Scientist: The target is a TfoX N-terminal domain-containing protein from an unclassified Armatimonadota bacterium: MPNDKAQIEAWMAQMNAHTPVRTRAMFGGHGFYAGDIFFALADDNHLYFKVDDSNRADFESHGMEPFVPWPGAAPMGYYPLPTAILNDPEELGVWMDAAIAVAEANKKPARPRKKKA

The starting antibody Fv, numbered sequentially along each chain, is: VH: EVKLEESGGGLVQPGGSMKLSCVASGFDLSNAIMNWVRQSPEKGLEWVAEIESKSNGYGTHYAESVKGRFTISRDDSKSSVYLQMNNLRPEDTGIYYCTRSIFGVLVYWGQGTLVTVSA VL: DIVLTQSPASLAVSLGQRATISCRASESVINPISDVLNWFQQKPGQPPKLLIYSASARLSGVPARFSGSGSGTDFSLNIHPMEEDDIAMYFCQQSFSTPWTFGGGTKLEIK

Co-folded model of the target and the binder:
């Protein structure tokens, strides 16, 4: 099922109501950033938030399972956002802050982008 | 089971045209980013063209070597992807693979179809 | 475009020994998710087959004797112990940015 442009715009509006979020097209979906922190992705018309041990139980309590990008791939550290949370602006903000904190704590160090000739 | 099946390859003279087809099964094509990748002894594996999913507006991208000559297209209702190749050159000779990429990883490949451009 | 330089172009390894194939990227291929460098095996008459993605993640069904390592610009594929079934061409591929590019390949043979 495709990501709808209108759906991406709706999610952007909901998230920006809480904190500035920008999006980039990525590989048939979208990535979402708060500042330089990549905390969420969209694929197949589903929104996924970054997860580690600190927030996994929240997602699992709503019956969510980790994102698997294709059959045979390892599960990724992203879980689908429950519809009940997406539709509650205050809870969405809480879950966004948690995902951003997870992403910030797990951010890989940047490597130099330019090499000497 | 994901299956990609290319057809339409063959012998063509320089300056000629050819259209490749790829029939997909085992997934919803409308959700997929699809590519053509070619392989030759001289250049190895070379990405040729990409067509984005329905949600990204079916955007197309091309390798510089084929831009203006090749057109990638899709018909999701027929589960098919196409590559129209015009003004063919000997250096376009190779095995052409239909592929599905996921996060830029070329995960699924067809068996390939041979294109030979020779006088 | 990101250039991937594989070495060696050809490698002969005795059964049971270690084969090491190198891939060097002309610029860093790390994104927010992972190092986005993938490895493929190709046997004669077949399309490339994905073995390793994200530098070190082994696809389900790929034998544990295949391992990927590295980060940023320098990556390796290791095969240990070498088996006859591993005779093939091996390619690296980057998923960082379009155009998607491949290494030139390494032919792996039994010594």

How does it sit?

Colleague: Heavy-chain CDR-H3 lies against target Phe27, Phe67, Pro69, Trp70 and Met76, while light-chain CDR-L1 reaches target Phe38 and Lys108. All structures and outcomes here are computed predictions, and real binding may differ.

Scientist: Say we introduce heavy-chain S55T+F103V and light-chain I33L. Ser55 grazes the target's N-terminus, Phe103 contacts target Phe27, Phe67, Pro69 and Met76, and Ile33 meets target Phe38 and Met76. Gain, loss or no change?

Colleague: A predicted loss, with no reliable pose. Valine may be too short for that hydrophobic patch, though any of the mutations could be responsible.

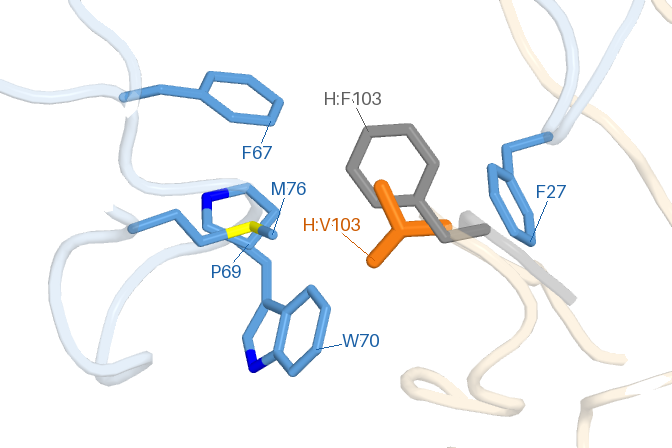
Heavy-chain F103V near target Phe27, Phe67, Pro69, Trp70 and Met76, with the old side chain gray, the new orange and the target blue. These views use one predicted model apiece and draw its polar contacts as dashes; only those that persist from model to model count as bonds in the text.

Scientist: Estimate the effect of heavy-chain S30T plus light-chain S34R. Ser30 brushes target Pro2; Ser34 has no stable contact.

Colleague: It likely impairs binding. The pose is uncertain, and the sparse original contacts don't explain why.

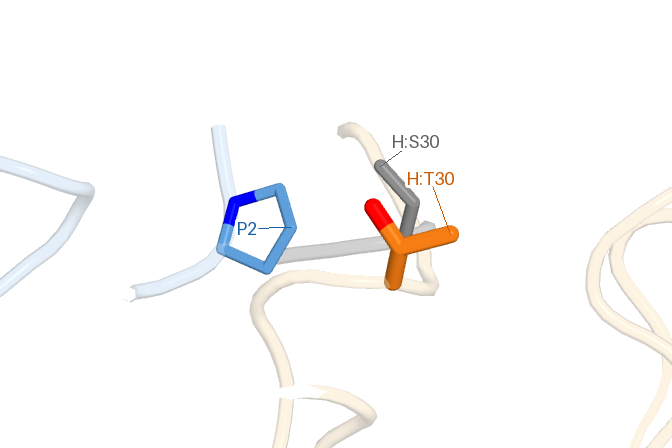
Heavy-chain S30T beside target Pro2.

Scientist: Does light-chain Y53S gain or lose affinity? This framework tyrosine touches target Trp70 and Ala73 and hydrogen-bonds to the Ala74 backbone.

Colleague: It gains predicted affinity and becomes the reference. Serine keeps only the Trp70 contact, and light-chain Leu59 slips off that ring, so the contacts don't account for the gain.

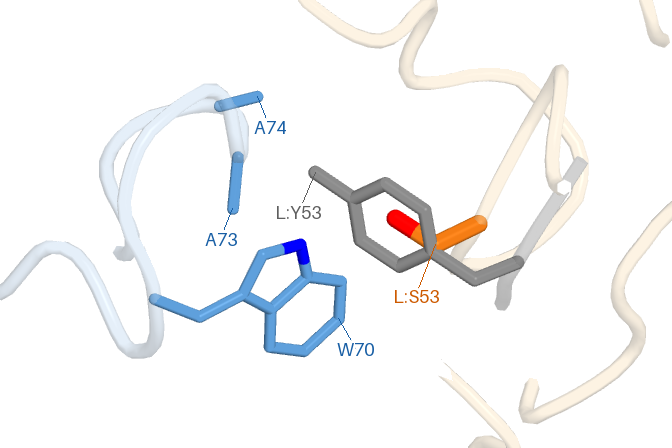
Light-chain Y53S with target Trp70, Ala73 and Ala74.

Scientist: Both heavy-chain valines in V105L+V107M rest on target Trp70. Does that variant hold on as well?

Colleague: No, far less well in the prediction, and it finds no dependable placement. Two longer side chains may crowd the tryptophan.

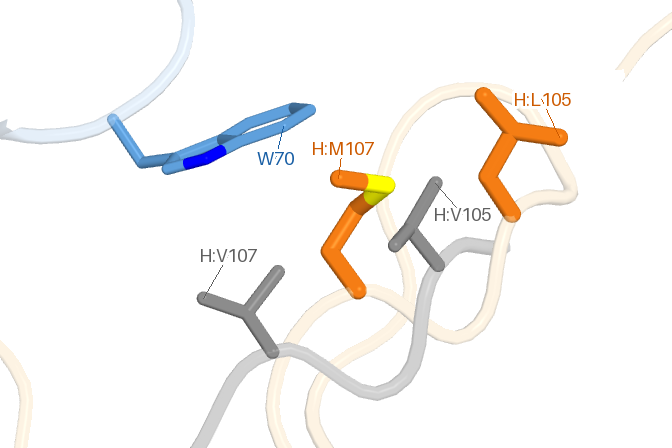
Heavy-chain V105L+V107M around target Trp70.

Scientist: Is heavy-chain I102L+Y108F favourable? Ile102 presses on target Trp70, and Tyr108 skims Trp70 and Pro71.

Colleague: Strongly unfavourable in the prediction, with the pose unresolved. Altered branching or the missing hydroxyl might disturb CDR-H3.

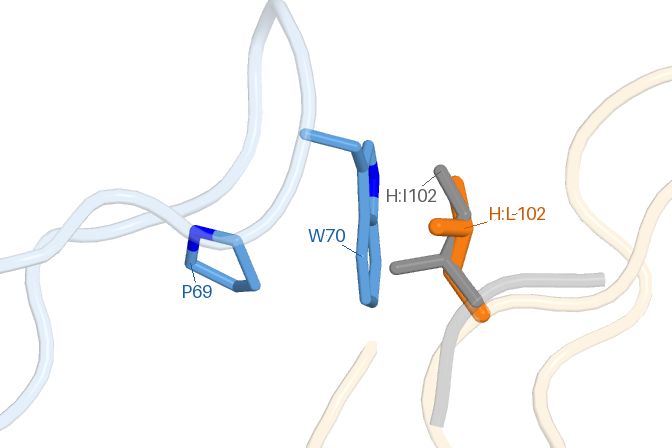
Heavy-chain I102L near target Pro69 and Trp70.

Scientist: Say we make heavy-chain L29F+E52Q and light-chain V36A+L59Q. Only Leu59 touches the target, faintly, at Trp70 and Gly72. Gain or loss?

Colleague: A predicted gain, and all are carried forward. Gln59 lies against Trp70, while the others remain out of contact. Glutamine may suit the ring's edge, but indirect effects could matter too.

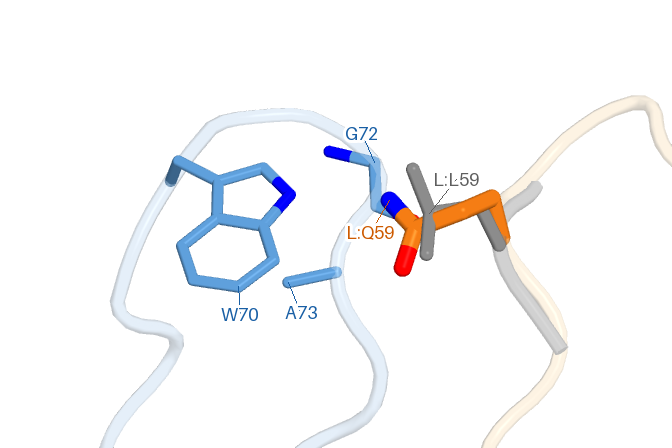
Light-chain L59Q with target Trp70, Gly72 and Ala73.

Scientist: Estimate the effect of heavy-chain G57D+G104D. Neither glycine makes lasting target contact.

Colleague: It likely improves binding, giving a new reference. The pose shifts: Asp104 grazes target Phe27, light-chain Asn31 settles against it, and light-chain Gln59 loses its hold on Trp70. Replacing flexible glycines may steady the loops.

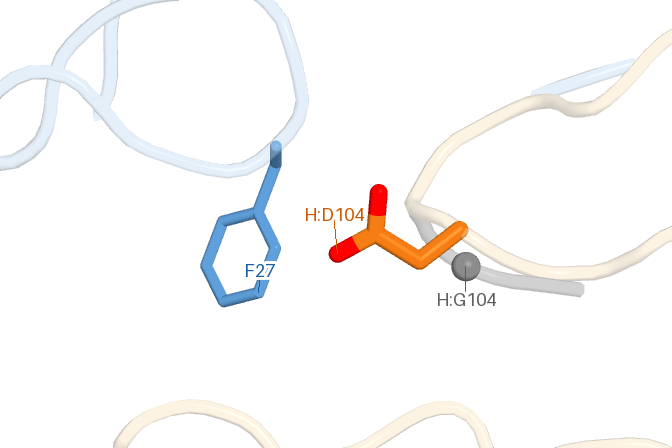
Heavy-chain G104D beside target Phe27.

Scientist: How does affinity respond to light-chain D35L+S60A? Asp35 forms a salt bridge with target Lys108; Ser60 touches target Gly72, with a hydrogen bond between their backbones.

Colleague: Predicted affinity falls. Ala60 keeps both interactions and light-chain Gln59 regains Trp70, but Leu35 and light-chain Ile30 lose Lys108. The missing charge pair is the likelier cause.

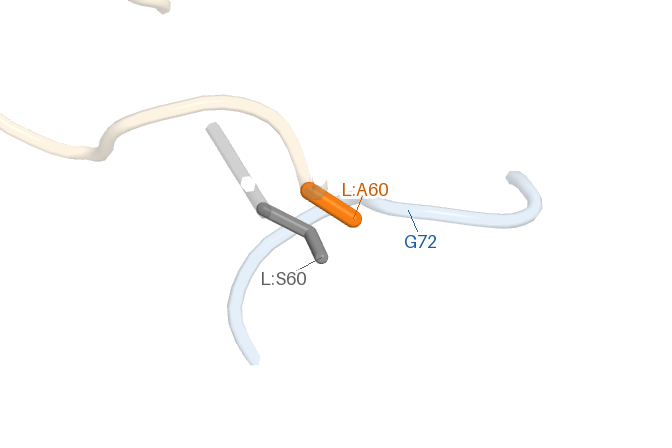
Light-chain S60A beside target Gly72.

Scientist: Does heavy-chain F103M plus light-chain S53Y hold on as well? Phe103 contacts target Phe27, Leu41, Phe67 and Pro69; Ser53 touches Trp70.

Colleague: Yes, even better by prediction, so both stay. In a shifted pose, Met103 trades Leu41 for Met76, and Tyr53 recovers its bond to the target Ala74 backbone. Heavy-chain Asn56 bonds to the target Gly28 backbone, while light-chain Ser60 loses its backbone bond. Flexible methionine may fit the patch well. Since removing Tyr53 helped earlier, its value may depend on its surroundings.

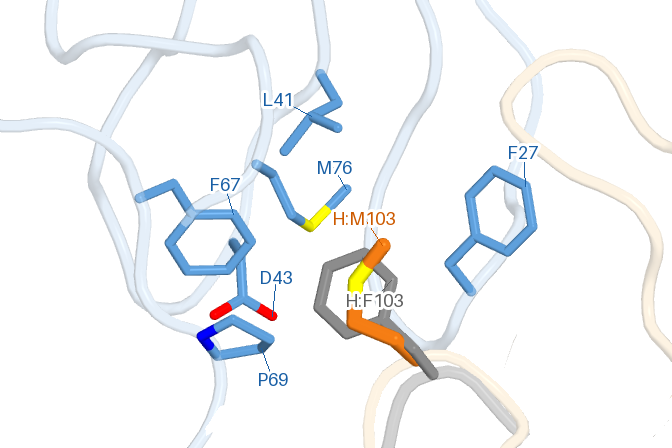
Heavy-chain F103M among target Phe27, Leu41, Asp43, Phe67, Pro69 and Met76.

Scientist: Is light-chain P32L+S60A+F96Y favourable? Pro32 sits against target Met26 and Phe38, Ser60 against Gly72, and Phe96 against Arg111.

Colleague: It is predicted to be very unfavourable, with no trustworthy pose. Proline may hold CDR-L1 in shape, though this round doesn't isolate it.

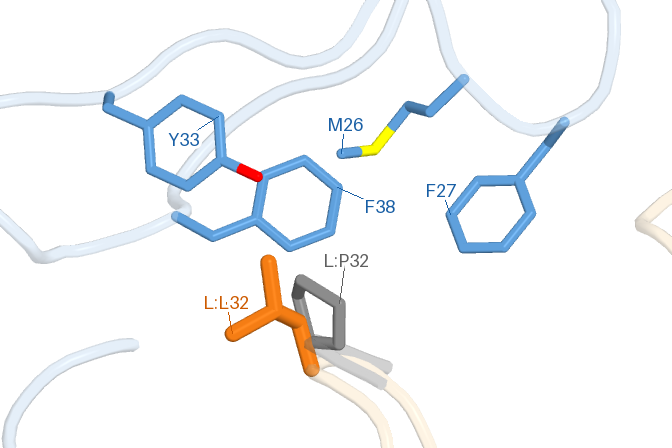
Light-chain P32L near target Met26, Phe27, Tyr33 and Phe38.

Scientist: Say we try light-chain I33V+S34T+Q59E. Ile33 contacts target Phe27, Phe38 and Tyr78, Ser34 brushes Lys108, and Gln59 now hydrogen-bonds to Trp70. Gain or loss?

Colleague: A predicted loss. Those contacts persist, but light-chain Pro32 loses target Met26. Valine may fill the aromatic cluster less fully, or glutamate's charge may be costly.

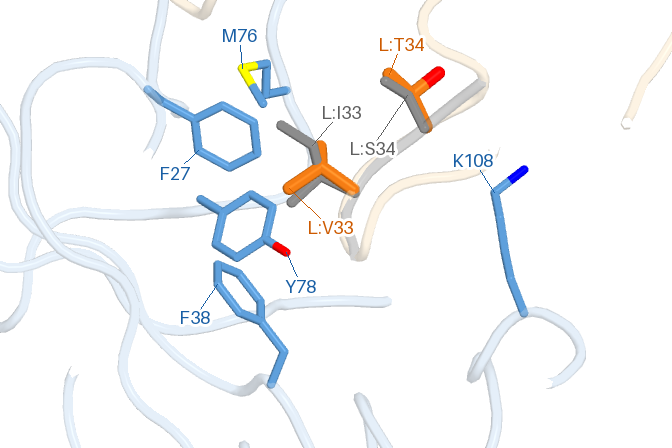
Light-chain I33V+S34T with target Phe27, Phe38, Met76, Tyr78 and Lys108.

Scientist: Estimate the effect of heavy-chain I33V plus light-chain A57N+T98H. Ile33 rests on target Gly28; the others have no persistent contact.

Colleague: It likely improves binding and becomes the reference. Val33 eases away from Gly28, Asn57 grazes target Ala74, and His98 stays clear. Heavy-chain Asn56 adds a bond to the target Gly29 backbone, perhaps because valine lets that loop settle.

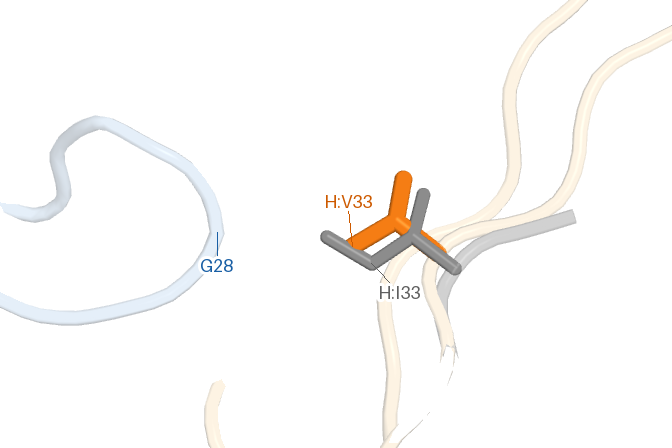
Heavy-chain I33V beside target Gly28.

Scientist: Does heavy-chain N31S+D104L gain or lose affinity? Asn31 hydrogen-bonds to target Asp44, and Asp104 lies against Phe27.

Colleague: Predicted affinity drops sharply. Ser31 hardly reaches Asp44, while Leu104 keeps Phe27. Lost contact at 31 may contribute, or aspartate may support CDR-H3's shape.

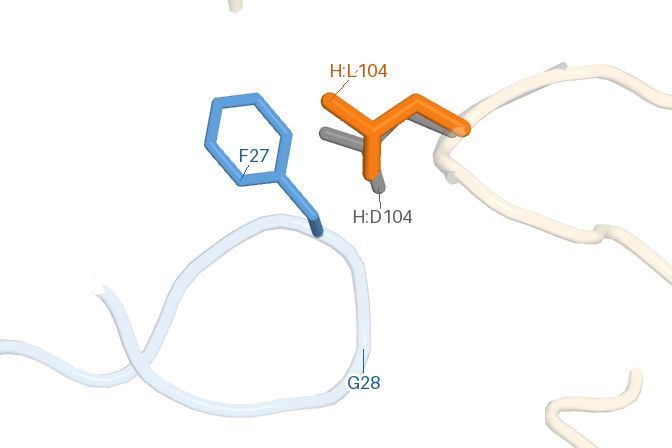
Heavy-chain D104L with target Phe27 and Gly28.

Scientist: Light-chain Ser60 touches target Gly72. Does S60F hold on as well?

Colleague: Yes, about as well in the prediction, and the reference stands. Phenylalanine still meets Gly72, suggesting room for bulk but little reward.

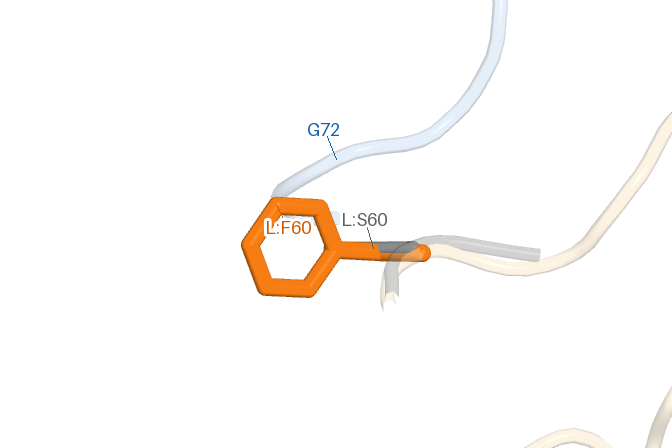
Light-chain S60F beside target Gly72.

Scientist: Is heavy-chain N31Q favourable, given Asn31's hydrogen bond to target Asp44?

Colleague: It looks neutral in the prediction, so Asn31 stays. Glutamine touches Asp44 without the bond, which suggests that the bond itself is dispensable.

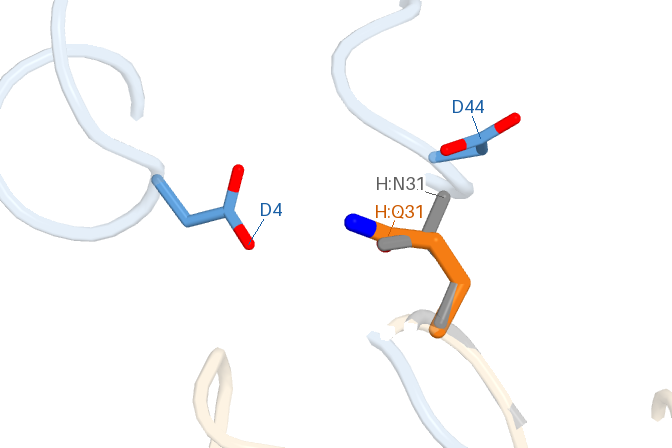
Heavy-chain N31Q near target Asp4 and Asp44.

Scientist: Say we combine heavy-chain N56H+V105Y with light-chain P32M+I33L. Asn56 bonds to the target's Gly28 and Gly29 backbone, and Val105 touches Trp70. Pro32 meets target Met26 and Phe38; Ile33 meets Phe27, Phe38 and Tyr78. Gain or loss?

Colleague: A large predicted loss. His56 drops the Gly28 bond but touches target His30, Tyr105 keeps Trp70, Met32 loses Met26, and Leu33 adds Met76. The new contacts may not offset poorer loop geometry.

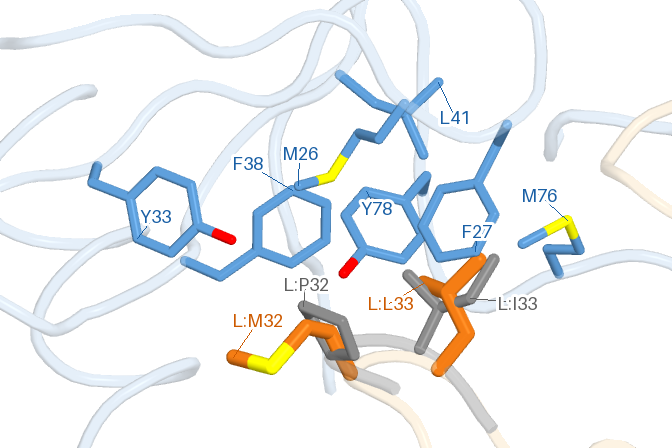
Light-chain P32M+I33L among target Met26, Phe27, Tyr33, Phe38, Leu41, Met76 and Tyr78.

Scientist: Estimate the effect of heavy-chain D57A plus light-chain I33T. Asp57 now forms a salt bridge with target Lys5; Ile33 contacts Phe27, Phe38 and Tyr78.

Colleague: It likely impairs binding severely. Ala57 loses the salt bridge. Thr33 keeps its neighbours and adds target Met76, but brings a hydroxyl into hydrophobic surroundings. Either could hurt.

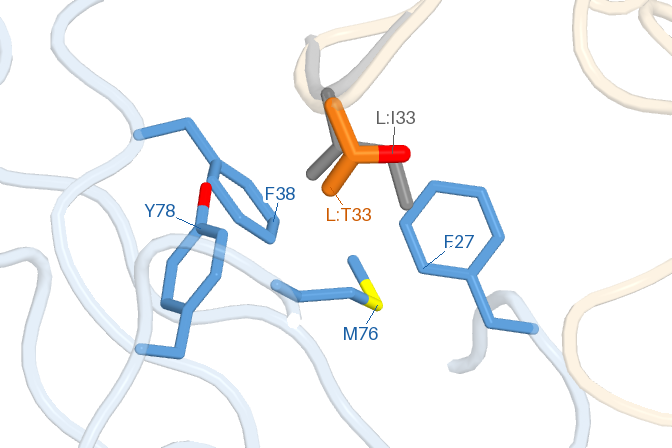
Light-chain I33T among target Phe27, Phe38, Met76 and Tyr78.

Scientist: Which design is best overall?

Colleague: The one with heavy-chain L29F+I33V+E52Q+G57D+F103M+G104D and light-chain V36A+A57N+L59Q+T98H. It is predicted to be far better than the start, with a confidently modelled interface: VH: EVKLEESGGGLVQPGGSMKLSCVASGFDFSNAVMNWVRQSPEKGLEWVAEIQSKSNDYGTHYAESVKGRFTISRDDSKSSVYLQMNNLRPEDTGIYYCTRSIMDVLVYWGQGTLVTVSA VL: DIVLTQSPASLAVSLGQRATISCRASESVINPISDALNWFQQKPGQPPKLLIYSASNRQSGVPARFSGSGSGTDFSLNIHPMEEDDIAMYFCQQSFSHPWTFGGGTKLEIK

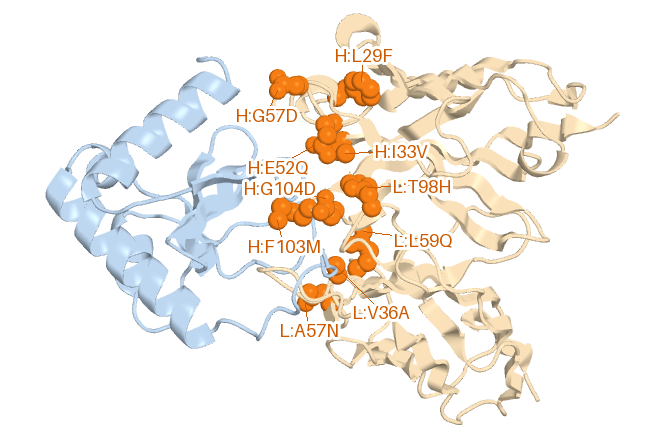
The final complex, with the target pale blue, the binder pale orange and mutated side chains as orange spheres.

Scientist: What does this target want from a binder?

Colleague: The predictions favour closely fitted hydrophobic side chains: heavy-chain Ile102, Val105 and Val107 around target Trp70, heavy-chain Met103 against target Phe27, Phe67, Pro69 and Met76, and light-chain Pro32 and Ile33 at target Phe38.

Around these, they favour acidic partners for the target's lysines: heavy-chain Asp57 for Lys5, and light-chain Asp35 and Glu27 for Lys108 and Lys114. Heavy-chain Asn56 and light-chain Tyr53 and Gln59 supply hydrogen bonds. Heavy-chain position 31 accepts either amide, and light-chain position 60 tolerates bulk.

They argue against enlarging the valines at Trp70, replacing light-chain Pro32 or Ile33, or removing the aspartates at heavy-chain 57 and 104 or light-chain 35. Those warnings all come from combined mutations, so each residue's share remains uncertain.